Editing a minibinder against a HEPN domain protein

The starting design is a 69-residue minibinder with three helices, set against a HEPN domain-containing protein from Reyranella sp. All structures and binding effects described here come from computation, and none was measured in a laboratory.

Target sequence: MASEPATAWLAVVDDDLRQVVNNLHGPLPSLAGAAYHCQQAAEKLVKAVLVETRIAFPKTHDIGALIGLLPASHPLKTKLADLAKLTPYGVAYRYPAEDIWELPSTATIETWKVVIEEIRQSL

Starting binder: MSKYVEAIPPPGKDPEDIKAYITYLETIRDFFAERAEKARAKGDEERYARLYEVYRGLEELVRKWRSKL

In silico complex, binder last:
Amino acid sequence: MASEPATAWLAVVDDDLRQVVNNLHGPLPSLAGAAYHCQQAAEKLVKAVLVETRIAFPKTHDIGALIGLLPASHPLKTKLADLAKLTPYGVAYRYPAEDIWELPSTATIETWKVVIEEIRQSL
Amino acid sequence: MSKYVEAIPPPGKDPEDIKAYITYLETIRDFFAERAEKARAKGDEERYARLYEVYRGLEELVRKWRSKL
């Protein structure tokens, strides 16, 4: 069972996951919005794990740097490491990105969402 | 694209936050470097030039913040 501070981070993860669905399958779809919310969900998921592990972290949006704070033996580190590549999508929502960012496909975003959900459900 | 890179707000004075900020900028810079190389490999010179401009701006920002340590 997650601690109280970790629960707060996880509630925001759940909200970001809902926004991924809305941006992929809602009436006004946006790949940039979906990718952004995947990045937000992943970042906050790692922060929740760090809080649960009682590891302090600096203010950053770099998912790979946050994962790097976990001990090598942490059971989630390898699975979380796959989310580090989402880091750049935290800025995509603010700027025109399709012709510059080469936004991920719907299928790719769904794959990311599934990984985040699997880890989220194990907490 | 100085406006683009200036939209990534810097940290306060804590050295660990500054180091984390530099690492974040390097991650984003490397993302654009990879995409610029892919555009160049495809012969897409317009996309390459635009991606390289973002990369260059981020590289300059990384150098600026490294000098503050």

The binder's second helix runs along the target. Its D17 hydrogen-bonds to the backbone of target K59, Y24 lies against target H61, D62 and T87, and F31 and F32 meet target W101. The first helix and following loop reach target V91, R94 and Y95, while the third helix covers target D99 and I100.

Each mutant is compared with the parent, the best design up to that point. All edits are in the binder, and every residue mentioned with a number of 58 or higher belongs to the target.

What does Y4P+D17W do? Prediction: a large loss, with no reliable bound arrangement. In the parent, Y4 only grazes target Y95, while D17 bonds to the K59 backbone. Proline may disturb the first helix, and tryptophan's side chain cannot accept a hydrogen bond as aspartate does, so either edit could be responsible.

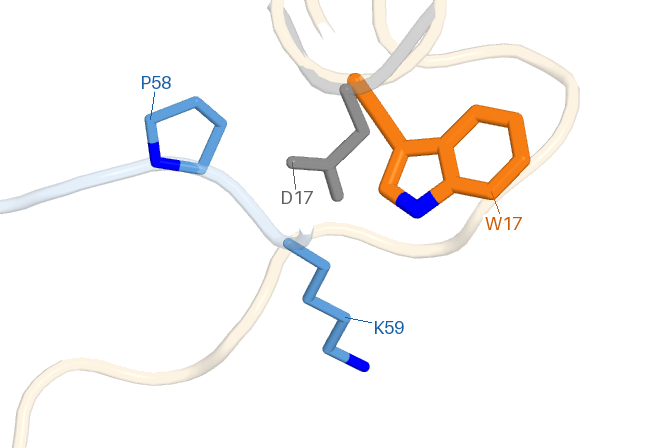
D17W laid onto the parent's pose near target P58 and K59, with the old side chain gray, the new one orange and target residues blue. Each close-up shows one of several predicted models, with close polar atoms joined by dashes; the description keeps to bonds found in a majority of the models.

How about Y4H alone? Prediction: the edit is expected to be neutral, and the parent stays. Histidine rests against target Y95 more fully than tyrosine does, and binder F32 also reaches that ring. These added contacts bring no clear advantage.

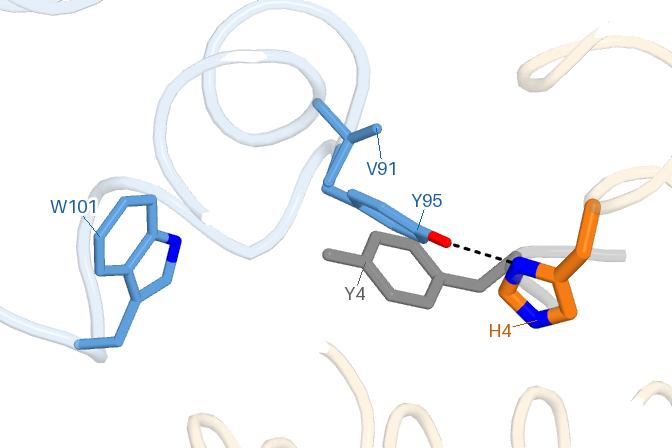
Y4H with target V91, Y95 and W101.

What comes of K3R+E46L? Prediction: computed binding goes up, and this mutant becomes the parent. K3 has no lasting partner, whereas R3 lies against target Y95, perhaps because arginine's flat end suits an aromatic ring. Binder Y4 gains a hydrogen bond to the P88 backbone and contact with V91, while F31 leaves Y89. Position 46 stays off the target, though its share in the gain cannot be separated out.

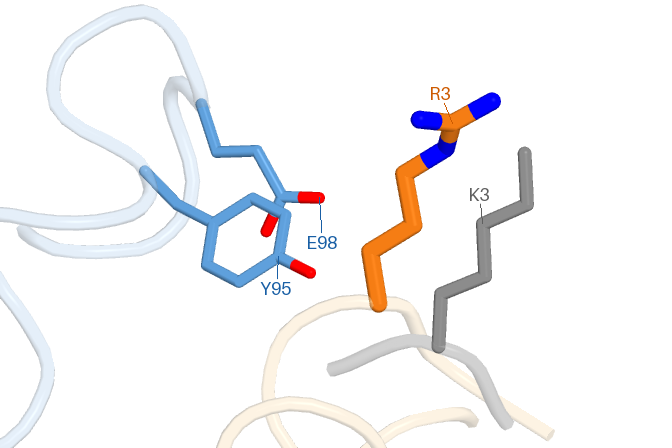
K3R near target Y95 and E98, with the old binder laid onto the new pose.

Where does R3G+E16K lead? Prediction: the pair is expected to hurt. Glycine gives up the contact with target Y95, and Y4 loses its bond to P88, although F31 regains Y89. Position 16 just brushes target P58 with either charge, which makes glycine, also a poor helix former, the likelier cause.

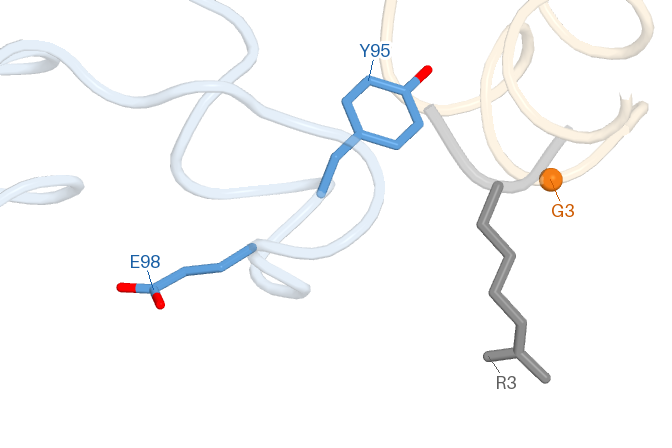
R3G beside target Y95 and E98.

What happens with F31I+F32W in the second helix? Prediction: computed binding goes down sharply, and the binder cannot be placed with confidence. The parent's F31 touches target P88 and W101, and F32 touches I100 and W101. Both replacements are hydrophobic, which suggests that shape matters here as well as greasiness.

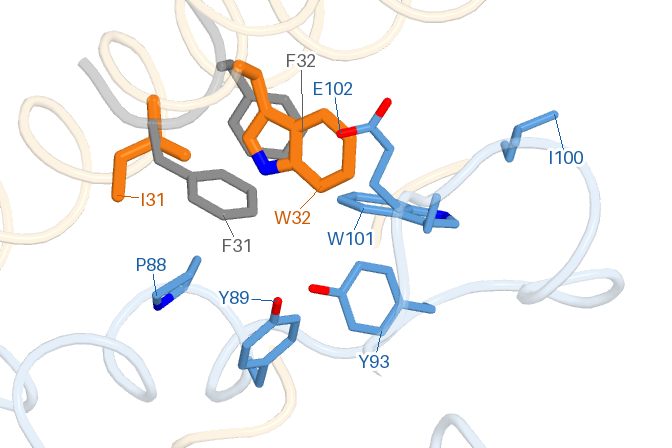
F31I+F32W among target P88, Y89, I100 and W101.

Does I28L make a difference? Prediction: it is predicted to be beneficial and is carried forward. Isoleucine scarcely reaches target P88, whereas leucine settles against both T87 and P88, and binder P9 picks up H61. The side chains are the same size, so moving the branch away from the backbone probably improves the fit between the helices.

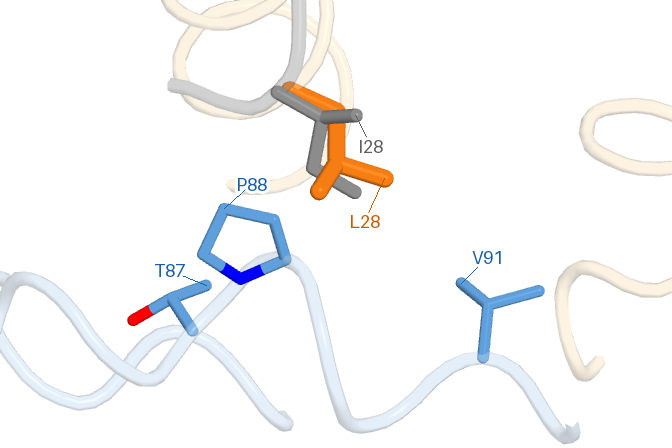
I28L with target T87, P88 and V91.

What about A7Y in the first helix? Prediction: the effect is strongly negative. Alanine lightly touches target V91 and A92, while tyrosine reaches R94 and Y95. Some contacts appear elsewhere, but Y4 loses its P88 bond, I8 leaves V91 and P9 leaves H61. The large ring seems to lever this end of the binder out of place.

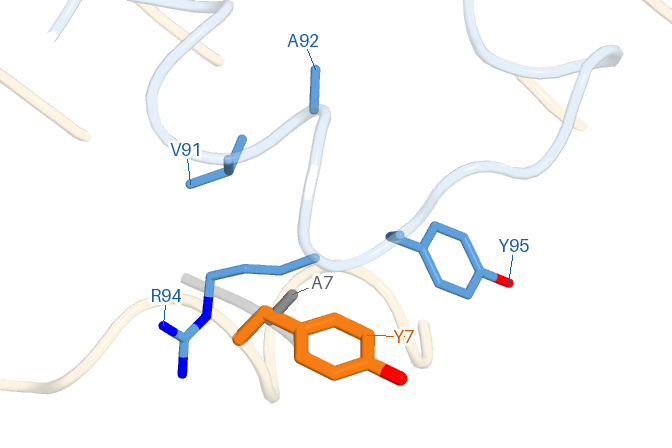
A7Y among target V91, A92, R94 and Y95.

How does I8M+F31Y fare? Prediction: it is expected to hurt badly. Loop residue 8 still meets target V91, and residue 31 still meets P88 and W101, so the edited positions' own contacts do not explain the result. Elsewhere, Y4 loses its hold on P88 and W101, and P9 leaves H61, a shift that either edit might cause.

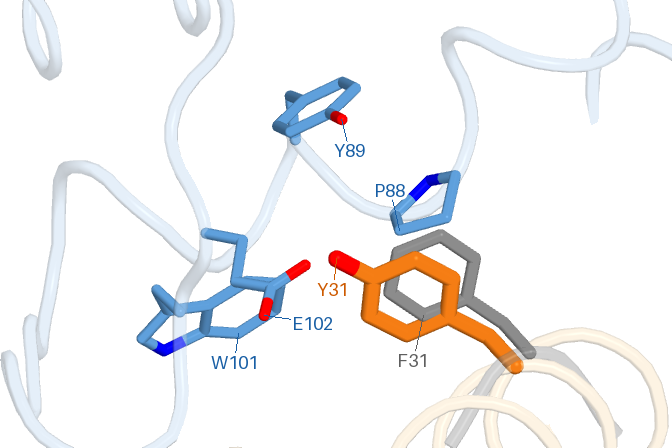
F31Y with target P88, Y89, W101 and E102.

What follows from P9A+V54F? Prediction: a large loss. Alanine drops the loop's contact with target H61, while phenylalanine in the third helix turns a faint touch on I100 into a firm one. R3 also loses Y95, and Y4 its P88 bond. Proline's rigidity may support the loop, or the new ring may shift the binder.

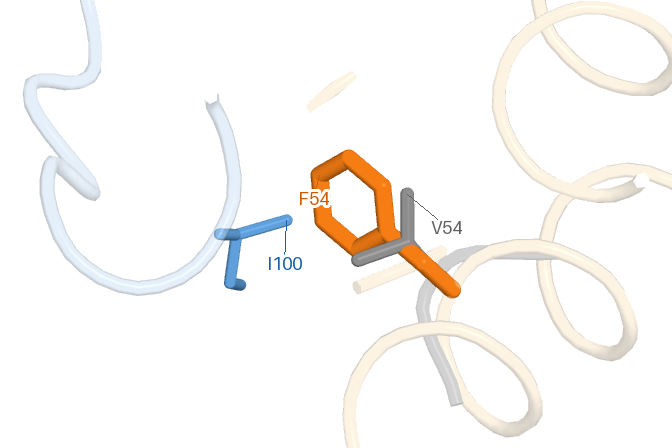
V54F beside target I100.

And Y4R+R50Y? Prediction: the combination is strongly deleterious. Arginine at 4 lies against target Y95, abandoning tyrosine's bond to P88 and its contacts with V91 and W101. Tyrosine at 50 touches P96 and I100 but cannot keep arginine's salt bridge to D99. New backbone hydrogen bonds from binder R35 and R47 apparently do not compensate.

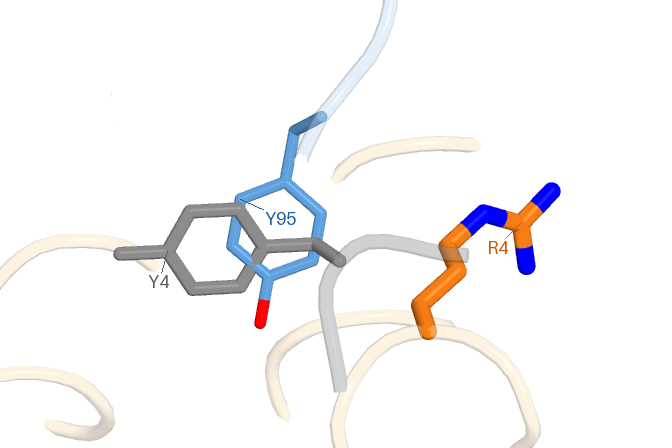
Y4R near target Y95, with the old binder laid onto the new pose.

What does E16D+Y24R bring? Prediction: computed binding goes far down, and no dependable complex emerges. E16 is marginal to the parent's interface, whereas Y24 sits against target H61, D62 and T87. Replacing that broad ring with a flexible, charged side chain is the more plausible cause.

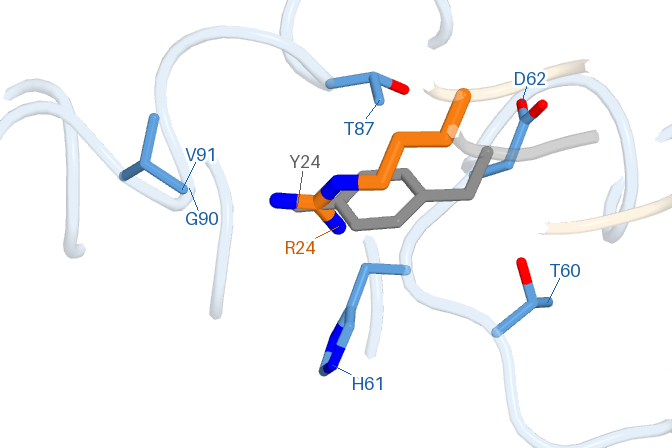
Y24R with target H61, D62, T87 and V91.

How does the design respond to L28T+R47Q? Prediction: a large loss, again without a trustworthy bound structure. The parent's L28 rests on target T87 and P88, and R47 bonds to the D99 backbone. Threonine is shorter and more polar than leucine, and glutamine removes a positive charge beside an acidic stretch of the target. Both could contribute.

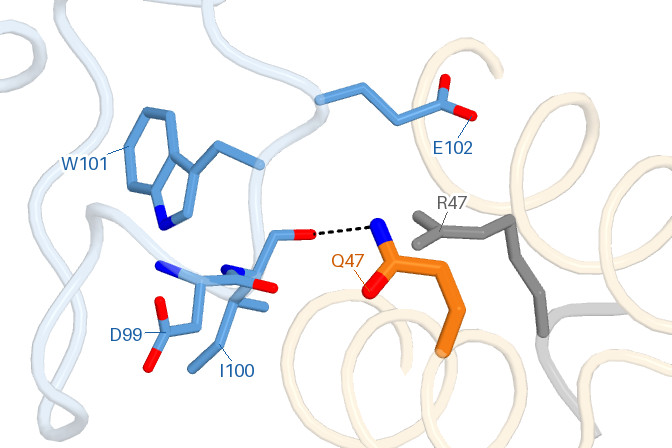
R47Q near target D99, I100, W101 and E102.

What is the effect of R3Y? Prediction: it is expected to hurt a great deal. Tyrosine keeps the contact with target Y95, but neighboring Y4 switches to Y95 too, losing its P88 bond and its contacts with V91 and W101. The cost seems to lie in displacing the neighbor.

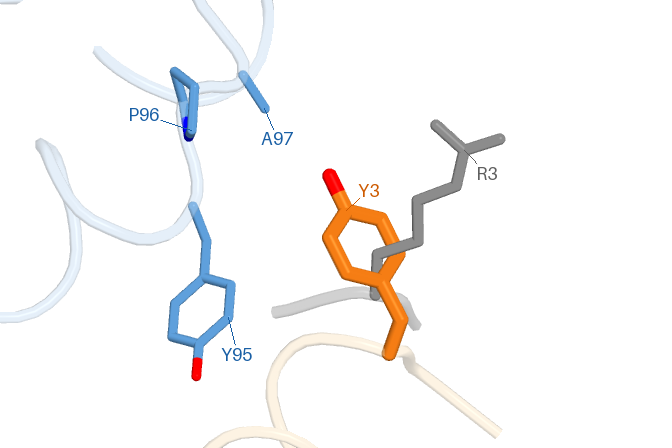
R3Y near target Y95, P96 and A97, with the old binder laid onto the new pose.

What happens with D14S+L51A? Prediction: a gain, making this the new parent. Loop position 14 has no stable target contact before or after, and alanine at 51 largely withdraws from target I100. Binder Y4 and F32 now reach I100, although R47 loses its bond to D99. Trimming leucine may make room for those rings, but an indirect benefit from serine is also possible.

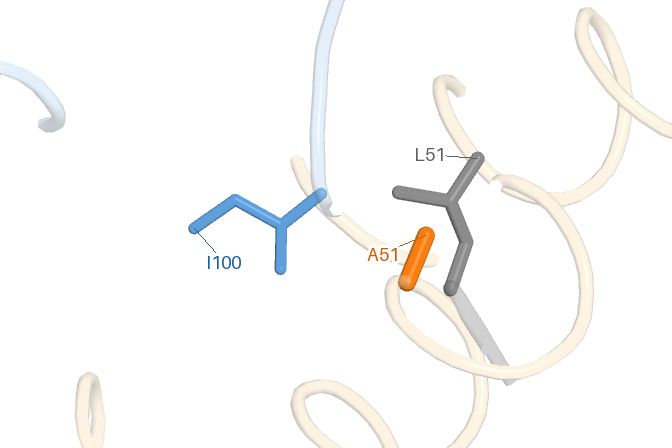
L51A beside target I100.

How does R3K+Y24W compare? Prediction: computed binding goes down steeply. Lysine loses the contacts that R3 makes in this parent with target Y93 and Y95, and tryptophan keeps H61 and D62 but misses T87. Y4 again trades P88, V91 and W101 for Y95. Both edits remove contacts, so neither can be singled out.

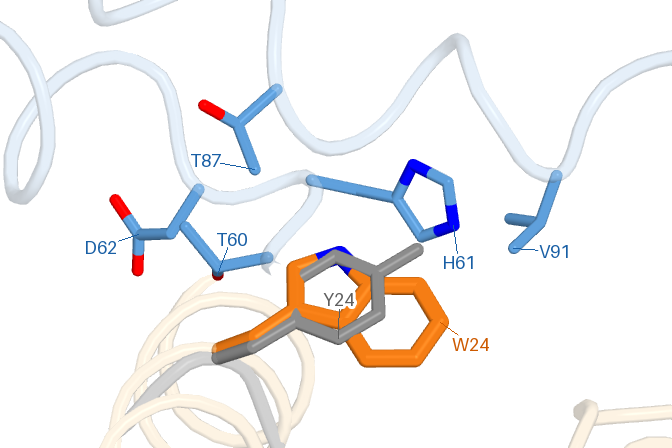
Y24W among target H61, D62, T87 and V91.

What about R3H? Prediction: essentially no change, so arginine stays. Histidine holds the same contacts with target Y93 and Y95 and adds E98. Unlike tyrosine at this position, it leaves Y4's contacts intact, which may be why this smaller ring is tolerated.

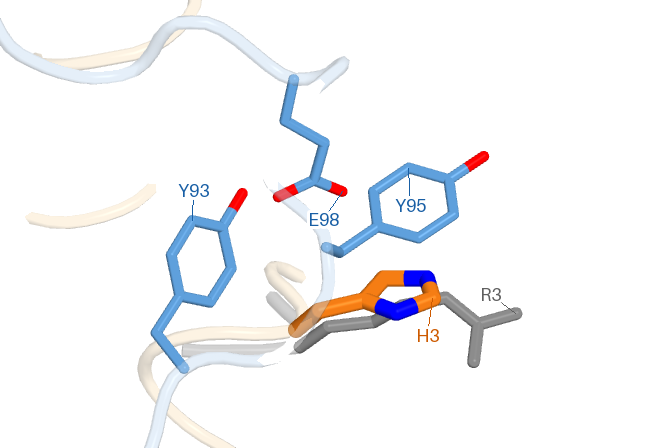
R3H with target Y93, Y95 and E98.

Where does E16K+T27V land? Prediction: the pair is neutral and is not kept. Position 16 still only skims target P58. Valine, similar in shape to threonine, keeps the T87 contact but loses the hydrogen bond to D62, suggesting that this bond contributes little overall.

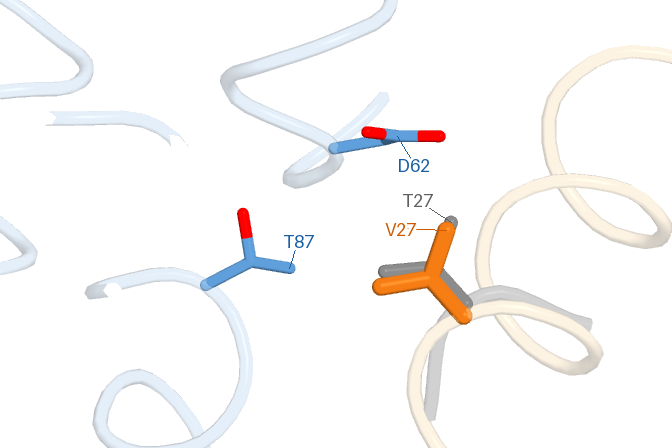
T27V beside target D62 and T87.

What comes of D17V+Y24F? Prediction: the effect is strongly negative. Valine loses all contact with target K59, including the backbone hydrogen bond, while phenylalanine keeps tyrosine's partners H61, D62 and T87. Binder Y4, T27 and V54 also shed contacts. D17V looks the likelier cause, though a role for the tyrosine hydroxyl cannot be excluded.

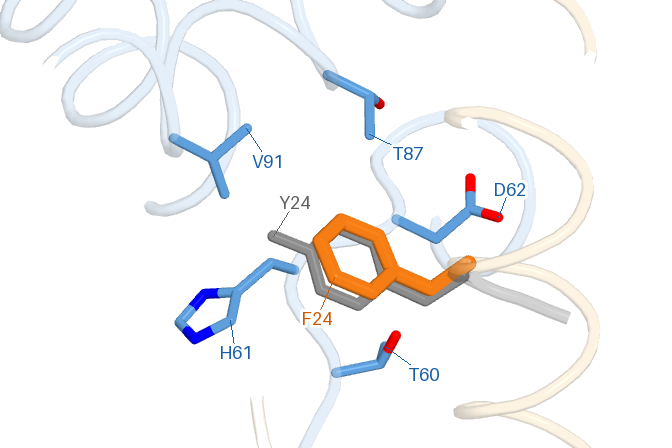
Y24F with target H61, D62, T87 and V91.

How does R3E+A51Q fare? Prediction: computed binding holds about level, and the parent stays. Glutamate touches target Y93 and Y95 as arginine does, hinting that positive charge is not essential there. Glutamine adds a hydrogen bond to the I100 backbone, and binder R35 gains a salt bridge to E102. The edits may each be neutral or may offset one another.

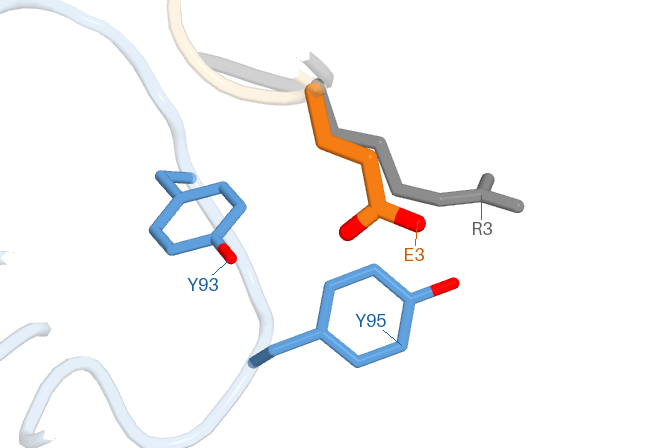
R3E beside target Y93 and Y95.

The best design overall carries K3R+D14S+I28L+E46L+L51A. It shows a large predicted gain over the start, and its interface is modelled with confidence.

Final binder: MSRYVEAIPPPGKSPEDIKAYITYLETLRDFFAERAEKARAKGDELRYARAYEVYRGLEELVRKWRSKL

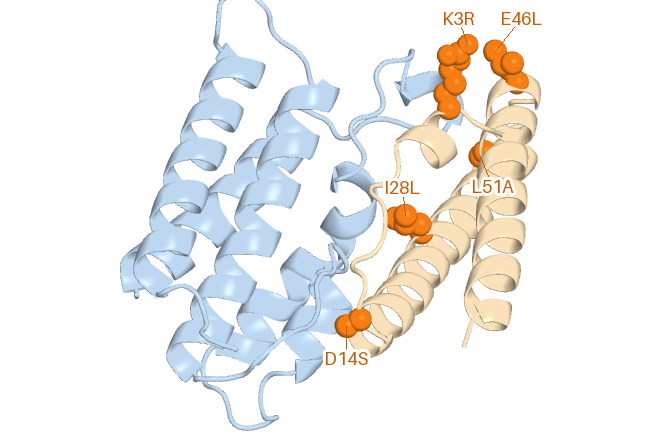
The final complex, with the target pale blue, the binder pale orange and side chains that differ from the start as orange spheres.

What does this target want from a binder? Along the second helix, the predictions favor aspartate at 17 to bond with the target's K59 backbone, tyrosine at 24 against H61, D62 and T87, leucine at 28 against T87 and P88, and phenylalanines at 31 and 32 around W101. Leucine 28 is the only gain isolated by a single edit, and the other preferences are inferred from paired edits. Positions 16 and 27 appear more forgiving.

In the first helix and loop, they favor tyrosine at 4, bonded to the target's P88 backbone and touching V91 and W101, supported by a small residue at 7, isoleucine at 8 and proline at 9. Position 3 should reach target Y93 and Y95 without dislodging Y4, as arginine, histidine and glutamate do. In the third helix, the favored design keeps arginine at 50 for target D99 and has alanine at 51 beside I100, where glutamine also seems acceptable.

The predictions argue against tyrosine at 3 or 7 and, less directly, against reshaping the second helix's aromatic residues or removing D17. Above all, they disfavor new contacts that come at the expense of Y4's bond to target P88, whose disappearance repeatedly accompanies a predicted loss.